# Side-chain changes in a nanobody against a DUF1871 protein

The target was a DUF1871 domain-containing protein from Bacteroidota, or possibly one domain of it: MNKEHINKVKVLLTEWNPLGKQSVQITDLNNYDTEATDILRHIKKTNTVERINKIINTVMSEAFRIHLDPFKSKNIAEQIHSILNEK

The starting binder was a 123-residue nanobody (VHH): QVQLVESGGGLVQAGGSLRLSCAASGFIDGIVLMGWYRQAPGKEREFVAAIRWRTGRTYYADSVKGRFTISRDNAKNTVYLQMNSLKPEDTAVYYCAVFEGSRGGGGGLTAYWGQGTQVTVSS

Modelled complex:
């Protein structure tokens, strides 16, 4: 597991903050460390944006039982795909 | 209609213990986490502890780690806070909170609050 990739994905999830502003009231909830790790554990460099997006939705649904904005989650999937394919 | 019923507050000497309970009723199937907050006179409300409802993962404020333990009984929609080694600085009104996931698009959490229970720790 690449620690630099985990940190970049944590930043993406924190900036997006799909749990909303209430999450800042709970220490360490809004850093998404567990979720970033779980997402990266299930993806490969060769995965499509569509596949990465499905993994994001699965991880978040299992963790939080929330409905994600499909445009925002796809945008995050595109950024994760770019992170994995950086040279 | 959602109701949060808190119990277990009271007066205790420093070094003592109390156990708080909070039962959620009228609540359906969207609980993401439950937790405890506290507010001392003249201070802002602060986070104490929370537990993720499905997984049991816990979160604690640094000031209570090692002394307070949060736990849950999913069948009863009830959260507990075991408070040990109590200090005068723990004196506050303790509020139960429930965080429910948003069912509409756009995500986020909605918070529901109890009325609070007084905890007073004398030296």
């Amino acid at each position: 597991m690449n620690k630099e990739h985990i940190n970049k994905v944590k930043v993406l999830l924190t900036e997006w903050n799909p749990l909303g502003k209430q999450s800042v009231q709970i220490t360490d909830l809004n850093n998404y460390d567990t979720e970033a790790t779980d997402i990266l554990r299930h993806i490969k460099k060769t995965n499509t944006v569509e596949r990465i997006n499905k993994i994001i939705n699965t991880v978040m649904s299992e963790a939080f039982r929330i409905h994600l904005d499909p445009f925002k989650s796809k945008n995050i999937a595109e950024q994760i795909h770019s992170i994995l394919n950086e040279k | 209609q959602v109701q949060l019923v808190e119990s277990g507050g009271g007066l205790v000497q420093a070094g003592g213990s109390l156990r708080l309970s909070c039962a959620a009723s009228g609540f359906i199937d969207g609980i993401v986490l439950m937790g405890w907050y506290r507010q001392a006179p003249g201070k802002e409300r602060e986070f104490v502890a929370a537990i993720r409802w499905r997984t049991g993962r816990t979160y604690y404020a640094d000031s209570v780690k090692g002394r307070f333990t949060i736990s849950r009984d999913n069948a009863k929609n009830t959260v507990y806070l075991q408070m040990n080694s109590l200090k005068p600085e723990d004196t506050a009104v303790y509020y139960c909170a429930v965080f429910e996931g948003s069912r509409g698009g756009g995500g986020g959490l909605t918070a529901y609050w109890g009325q609070g229970t007084q905890v007073t720790v004398s030296s």

The site in question took in two stretches of the target, each part helix and part loop. One comprised Pro18, Leu19, Gln22 and Gln25 through Asp28, and the other ran from Glu62 to Pro70. Numbering is sequential along each chain and follows no antibody scheme.

Every structure and outcome here was computed, and none was measured at the bench. Each design was compared with the baseline, meaning the best design up to that point. Initially that was the starting nanobody, which could not be placed reliably on the target.

## Design 1: F99L and G108I

Combining F99L and G108I in CDR3 had a negative predicted effect. An aromatic ring gave way to a smaller aliphatic group, and a flexible glycine to a branched residue. With no dependable pose before or after, contacts could not explain the result.

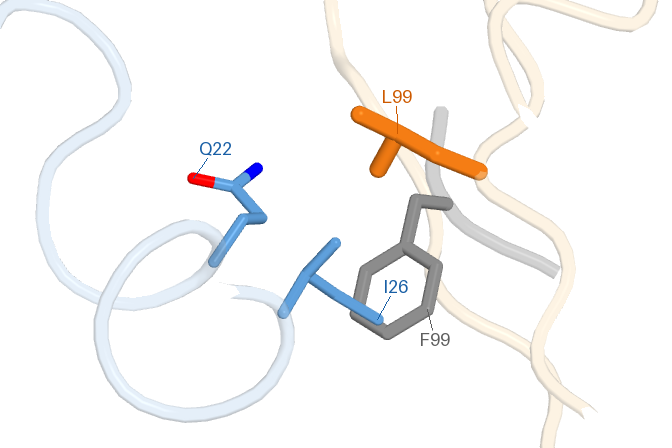
F99L near target Gln22 and Ile26, with the old side chain in gray, the new one in orange and target residues in blue. In every panel, a dashed line is a polar contact in that particular model; the text goes by what most predictions agree on, which may be fewer bonds.

## Design 2: G108F

G108F alone was predicted to be deleterious. Phenylalanine adds bulk and restricts the backbone more than glycine does, either of which might have hindered CDR3, but the binder's placement remained uncertain.

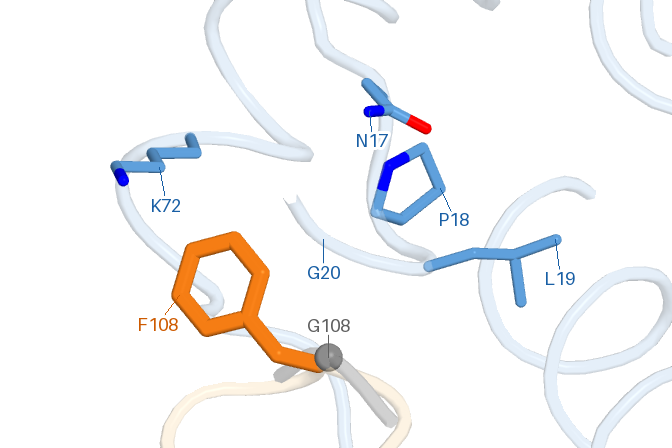
G108F with target Asn17, Pro18, Leu19, Gly20 and Lys72.

## Design 3: V32I and G108D

V32I in CDR1 together with G108D gave a poorer predicted binder, again without a reliable pose. Aliphatic, aromatic and acidic replacements for the binder's Gly108 had now all appeared in losing designs. That suggested a preference for glycine, although only phenylalanine had been tested alone.

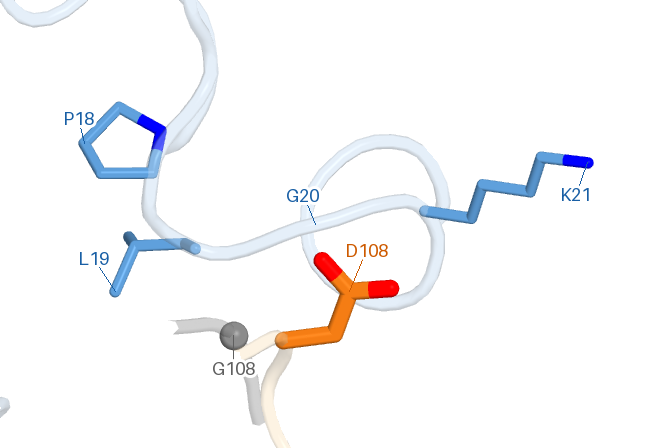
G108D with target Pro18, Leu19, Gly20 and Lys21.

## Design 4: L109Y

The predicted effect of L109Y was negative. It exchanged a CDR3 leucine for a larger aromatic side chain with a polar tip, and there were no trustworthy contacts to show why that mattered.

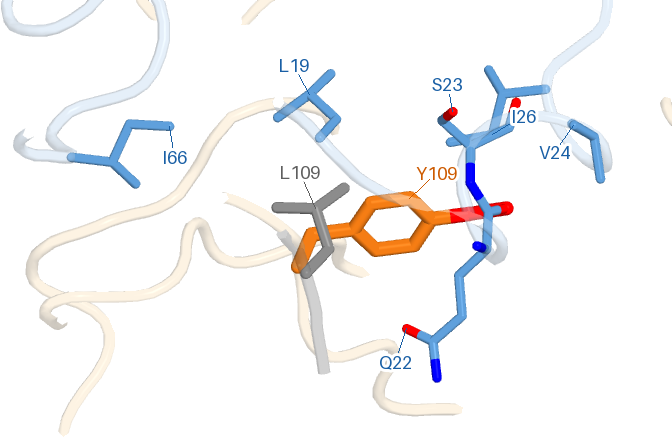
L109Y among target residues including Leu19, Gln22, Ile26 and Ile66.

## Design 5: L33R, R52S and Y59W

L33R, R52S and Y59W were jointly predicted to be deleterious. CDR1 gained a positive charge, while CDR2 lost one and acquired a larger ring. The complex stayed poorly defined, and no single change could be blamed.

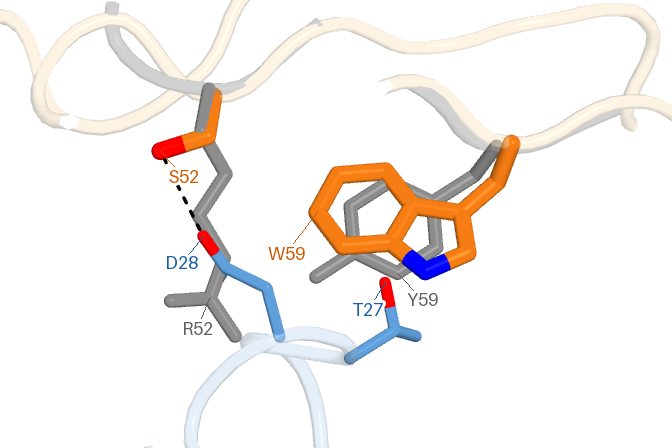
Y59W and R52S near target Thr27 and Asp28, with the old binder laid onto the new pose.

## Design 6: D29E, R52Y and R57A

The design carrying D29E, R52Y and R57A was a poorer predicted binder. It lengthened an acidic side chain in CDR1 and removed two CDR2 arginines. Losing positive charge may have mattered, but no settled pose was available to support that idea.

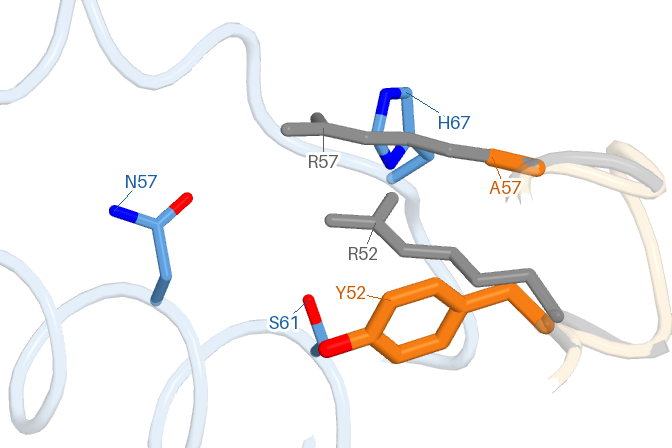
R52Y and R57A with target Asn57, Ser61 and His67, the old binder superimposed on the new pose.

## Design 7: R54Y

R54Y was predicted to be neutral and was not kept. Trading this CDR2 arginine for an uncharged aromatic residue left the binder without a clear position on the target.

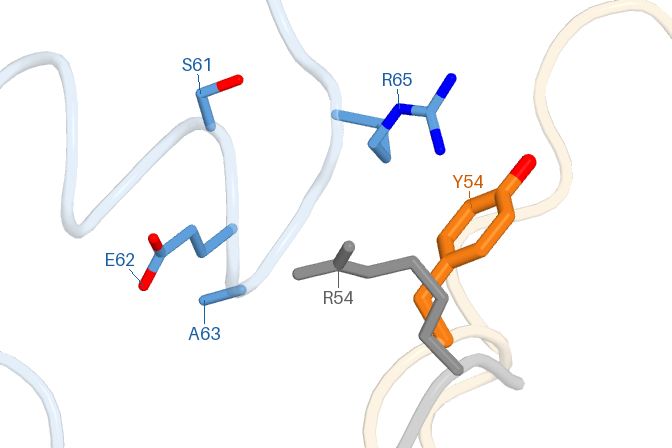
R54Y with target Ser61, Glu62, Ala63 and Arg65.

## Design 8: D29T

D29T made essentially no predicted difference. Removing this negative charge from CDR1 did not produce a defined interface, and the starting sequence remained the baseline.

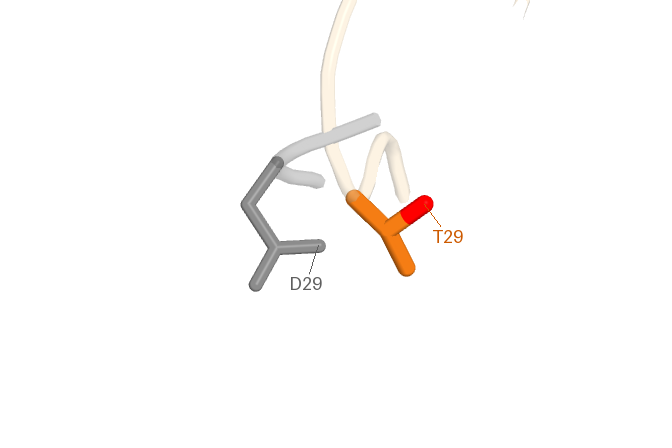
D29T, with no target residue close enough to be drawn.

## Design 9: A111V

A111V in CDR3 was predicted to be beneficial and became the new baseline. The binder now had a credible pose, in which its Val111 packed against target Gln22.

Valine has two more methyl groups than alanine, and although glutamine ends in a polar amide, its methylene groups offer a surface for nonpolar packing. That extra contact plausibly helped seat the loop, as might valine's preference for an extended backbone. Because the change came alone, the gain could be assigned to it.

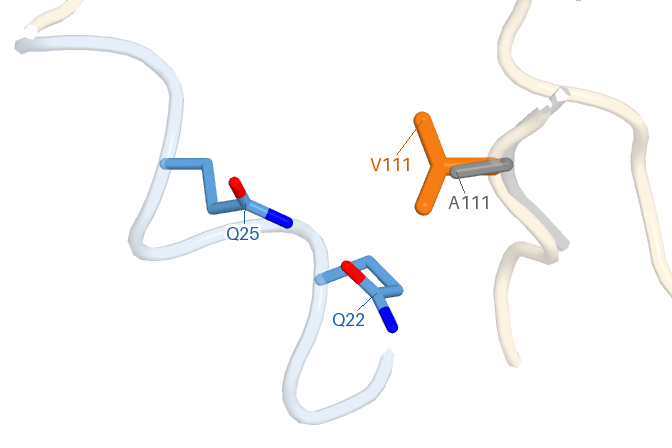
A111V with target Gln22 and Gln25.

## Design 10: R103S, G105V and T110I

Adding R103S, G105V and T110I, all in CDR3, gave a far better predicted binder, and all three were carried forward. The binder's Ser103 grazed target His67, as the arginine had. Its Val105 extended the glycine's light contact with target His67 along Leu68, Asp69 and Pro70. Binder Ile110 brushed target Gln22, whereas the threonine had had no steady partner.

The backbone pairing also changed. The main-chain hydrogen bond to target His67 moved from binder Gly107 to Gly106, and the one between binder Gly108 and target Pro18 disappeared. With the new side-chain contacts so light, a better-seated loop was a reasonable explanation for the gain, but the three contributions could not be separated.

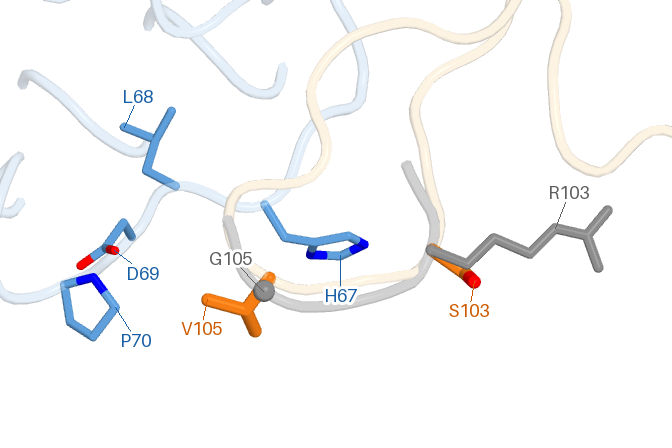
G105V and R103S alongside target His67, Leu68, Asp69 and Pro70.

## Design 11: Y59L and G101R

Y59L with G101R had a strongly negative predicted effect. In the baseline, Tyr59 of CDR2 rested against target Asp28, and Gly101 of CDR3 lay lightly against target Phe64, Arg65 and Ile66. After the changes, the binder could no longer be placed reliably. A long cationic side chain near target Arg65 could have caused crowding or repulsion, and losing the tyrosine ring may have added to the cost.

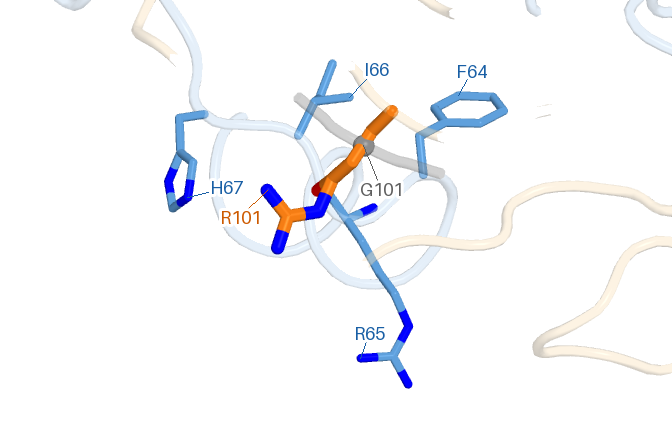
G101R with target Phe64, Arg65, Ile66 and His67.

## Design 12: R54F, G101L and G108E

Together, R54F, G101L and G108E were predicted to be highly deleterious. Binder position 54 went from grazing target Glu62 to packing on target Arg65, and binder Leu101 packed on target Ile66, which the glycine had only brushed. Binder Glu108 kept none of its predecessor's light contacts with target Pro18, Leu19 and Ile66.

The pose shifted, bringing binder Tyr37, Phe47 and Arg57 into contact with target Thr27, Asp28 and Asp38, respectively. Meanwhile, binder Phe99 came off target Gln22, and binder Leu109 lost both its packing and its backbone hydrogen bond with target Leu19. The new contacts apparently could not compensate for those CDR3 anchors.

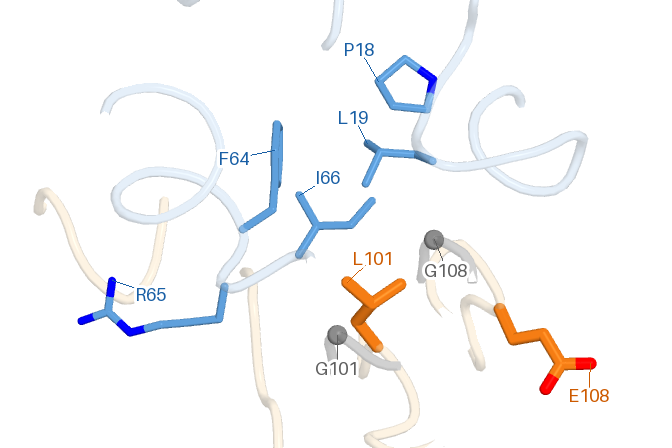
G101L and G108E with target Pro18, Leu19, Phe64, Arg65 and Ile66.

## Design 13: G106L

G106L by itself produced a much poorer predicted binder. Gly106 in CDR3 had formed a main-chain hydrogen bond with target His67, and with leucine there the pose became uncertain. Leucine has the same backbone donor and acceptor, so the likely problem was its bulk or its difficulty adopting a conformation open to glycine.

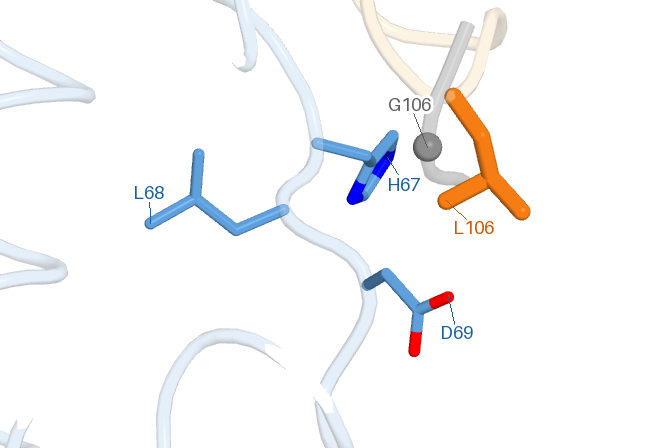
G106L with target His67, Leu68 and Asp69.

## Design 14: R52A, V105I and G107S

For R52A, V105I and G107S, the predicted effect was strongly negative. Arg52 in CDR2 had packed against target Phe64, whereas alanine made no consistent contact. In CDR3, Ile105 kept the light contacts with target His67 through Pro70, and binder Ser107 still brushed target His67.

The binder also moved. Its Leu33 took over target Phe64, its Phe47 went from target Thr27 to target Leu29, and its Arg57 paired with target Asp38. Binder Tyr37 lost its hydrogen bond to target Gln25, and binder Tyr59 left target Asp28. Removing the long arginine may have allowed this slide, although the CDR3 changes could also have contributed.

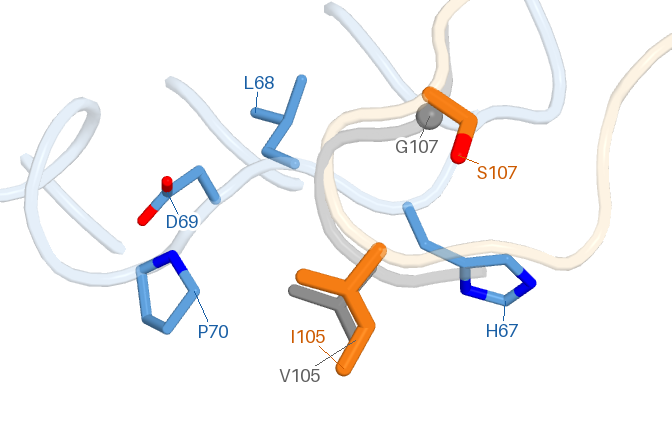
V105I and G107S beside target His67 through Pro70.

## Design 15: G30R, S103T and L109K

The combination of G30R, S103T and L109K was predicted to be severely deleterious. No reliable pose survived. Binder Gly30 and Ser103 had only skimmed target Arg65 and His67, respectively, but binder Leu109 had both packed against target Leu19 and paired with its backbone. Putting a charged lysine into that leucine-to-leucine contact was the most obvious suspect, though it was not tested alone.

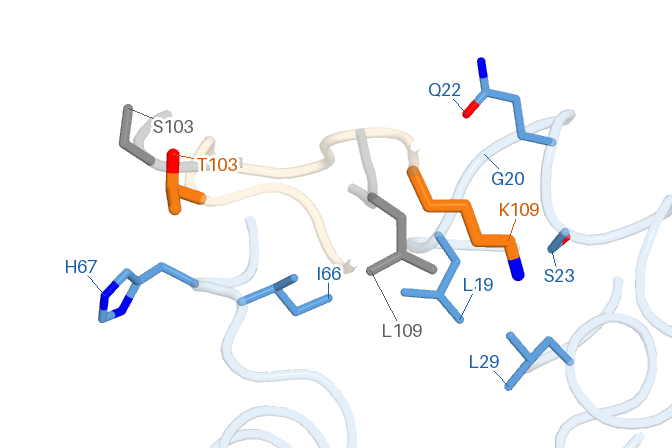
L109K and S103T with target residues including Leu19, Gln22, Ile66 and His67.

## Design 16: G101F and L109Y

G101F plus L109Y made a far poorer predicted binder. One ring replaced the binder glycine next to target Phe64 through Ile66, another replaced the leucine that held target Leu19, and the pose lost its definition. L109Y had already been unfavorable alone, and every larger residue tried at binder position 101 had appeared in a much poorer design. Limited room at both positions was a plausible reading.

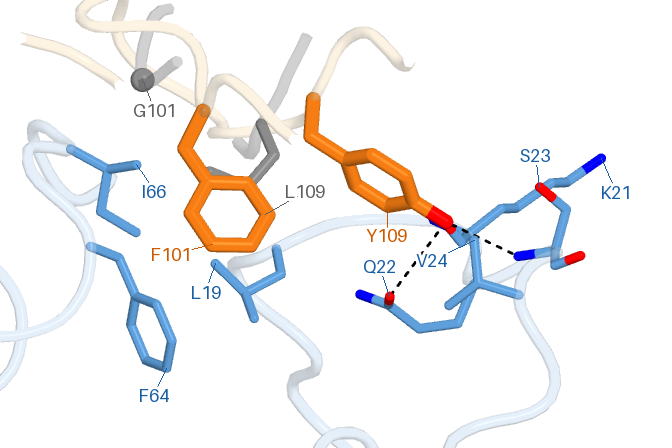
L109Y and G101F with target residues including Leu19, Gln22, Phe64 and Ile66.

## Design 17: G30A, F99Y and I110T

G30A, F99Y and I110T were predicted to be neutral as a set, so the baseline stood. Ala30 in CDR1 packed on target Arg65, which the glycine had only grazed. Binder Tyr99 kept the phenylalanine's contacts with target Gln22 and Ile26 but not Gln25, and binder Thr110 gave up the isoleucine's faint contact with target Gln22.

Target Gln25 also gained packing from binder Phe47 while losing its hydrogen bond with binder Tyr37. Small gains and losses may have cancelled. At least in this combination, isoleucine at binder position 110 was dispensable.

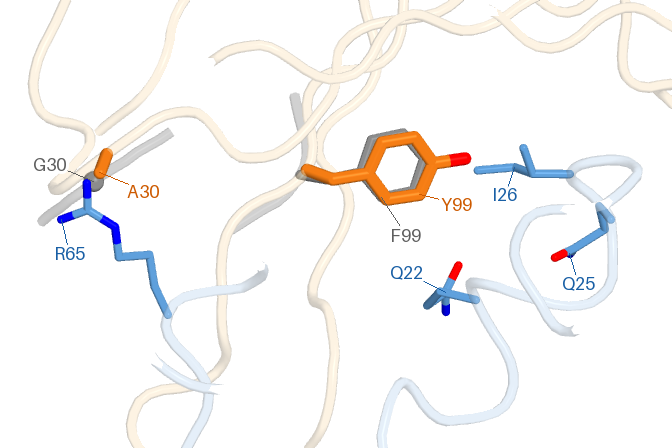
F99Y and G30A with target Gln22, Gln25, Ile26 and Arg65.

## Design 18: D29A and G104T

D29A and G104T had a positive predicted effect, and both entered the baseline. Asp29 in CDR1 had made marginal contact with target Arg65, whereas alanine had no steady partner. Thr104 in CDR3 brushed target His67 just as the glycine had.

The new interaction lay elsewhere, in a hydrogen bond from binder Arg54 to the backbone of target Glu62. The benefit may therefore have been indirect, through loop shape or local charge, and neither change could be credited alone.

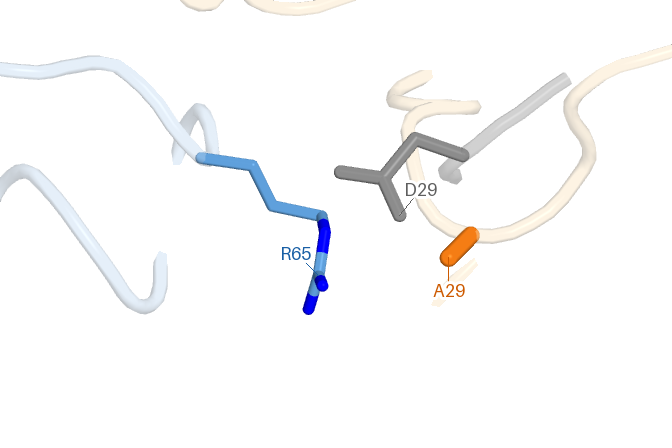
D29A with target Arg65.

## Design 19: S102K

S102K in CDR3 was predicted to be deleterious and was dropped. Serine and lysine made the same glancing contacts with target Arg65, Ile66 and His67, so the contacts did not explain the loss. Added positive charge near target Arg65 was one possible cause.

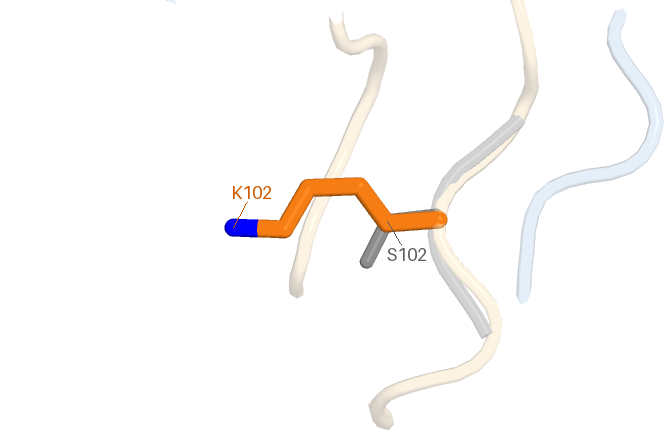
S102K, with no target residue near enough to be shown.

## The resulting nanobody

Design 18 was the best overall, carrying D29A, R103S, G104T, G105V, T110I and A111V. It was a far better predicted binder than the start and had a confidently modelled interface.

Its sequence was: QVQLVESGGGLVQAGGSLRLSCAASGFIAGIVLMGWYRQAPGKEREFVAAIRWRTGRTYYADSVKGRFTISRDNAKNTVYLQMNSLKPEDTAVYYCAVFEGSSTVGGGLIVYWGQGTQVTVSS

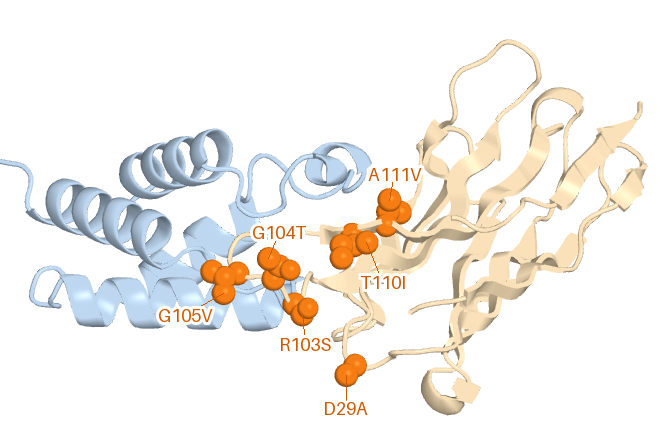
The whole final complex, with the target in pale blue, the binder in pale orange and side chains that differ from the start as orange spheres.

## What this target wanted from a binder

The predictions favored a nonpolar CDR3 surface against the target stretch from Leu19 to Ile26. Binder Leu109 packed on target Leu19 and Ile26 and paired with the backbone of the former, while binder Phe99 covered target Gln22, Gln25 and Ile26. The binder's small, branched Val111, the only improvement isolated as a single change, sat on target Gln22. The framework extended this patch, with its Trp113 on target Gln25, its Tyr37 hydrogen-bonded to that residue's backbone, and its Phe47 on target Thr27.

In CDR2, the favored design used charged and polar groups. Its Arg52 and Arg57 formed salt bridges with target Asp28, and its Tyr59 hydrogen-bonded to the same aspartate while packing against it and target Thr27. Along the target's other stretch, binder Arg54 reached the backbone of Glu62, binder Val32 packed on Phe64 and Arg65, and binder Gly106 paired with the main chain of His67. Modest, uncharged side chains at binder positions 102 to 105 accompanied that arrangement.

The predictions argued against leucine in place of binder Gly106, lysine at 102, and tyrosine or lysine at 109. They also favored keeping binder Gly101, Gly108 and Arg52, although much of that evidence, like that on lysine at 109, came from combined changes. New contacts were a poor trade when they came with a shifted pose that pulled the binder off target Leu19, Gln22 or Gln25.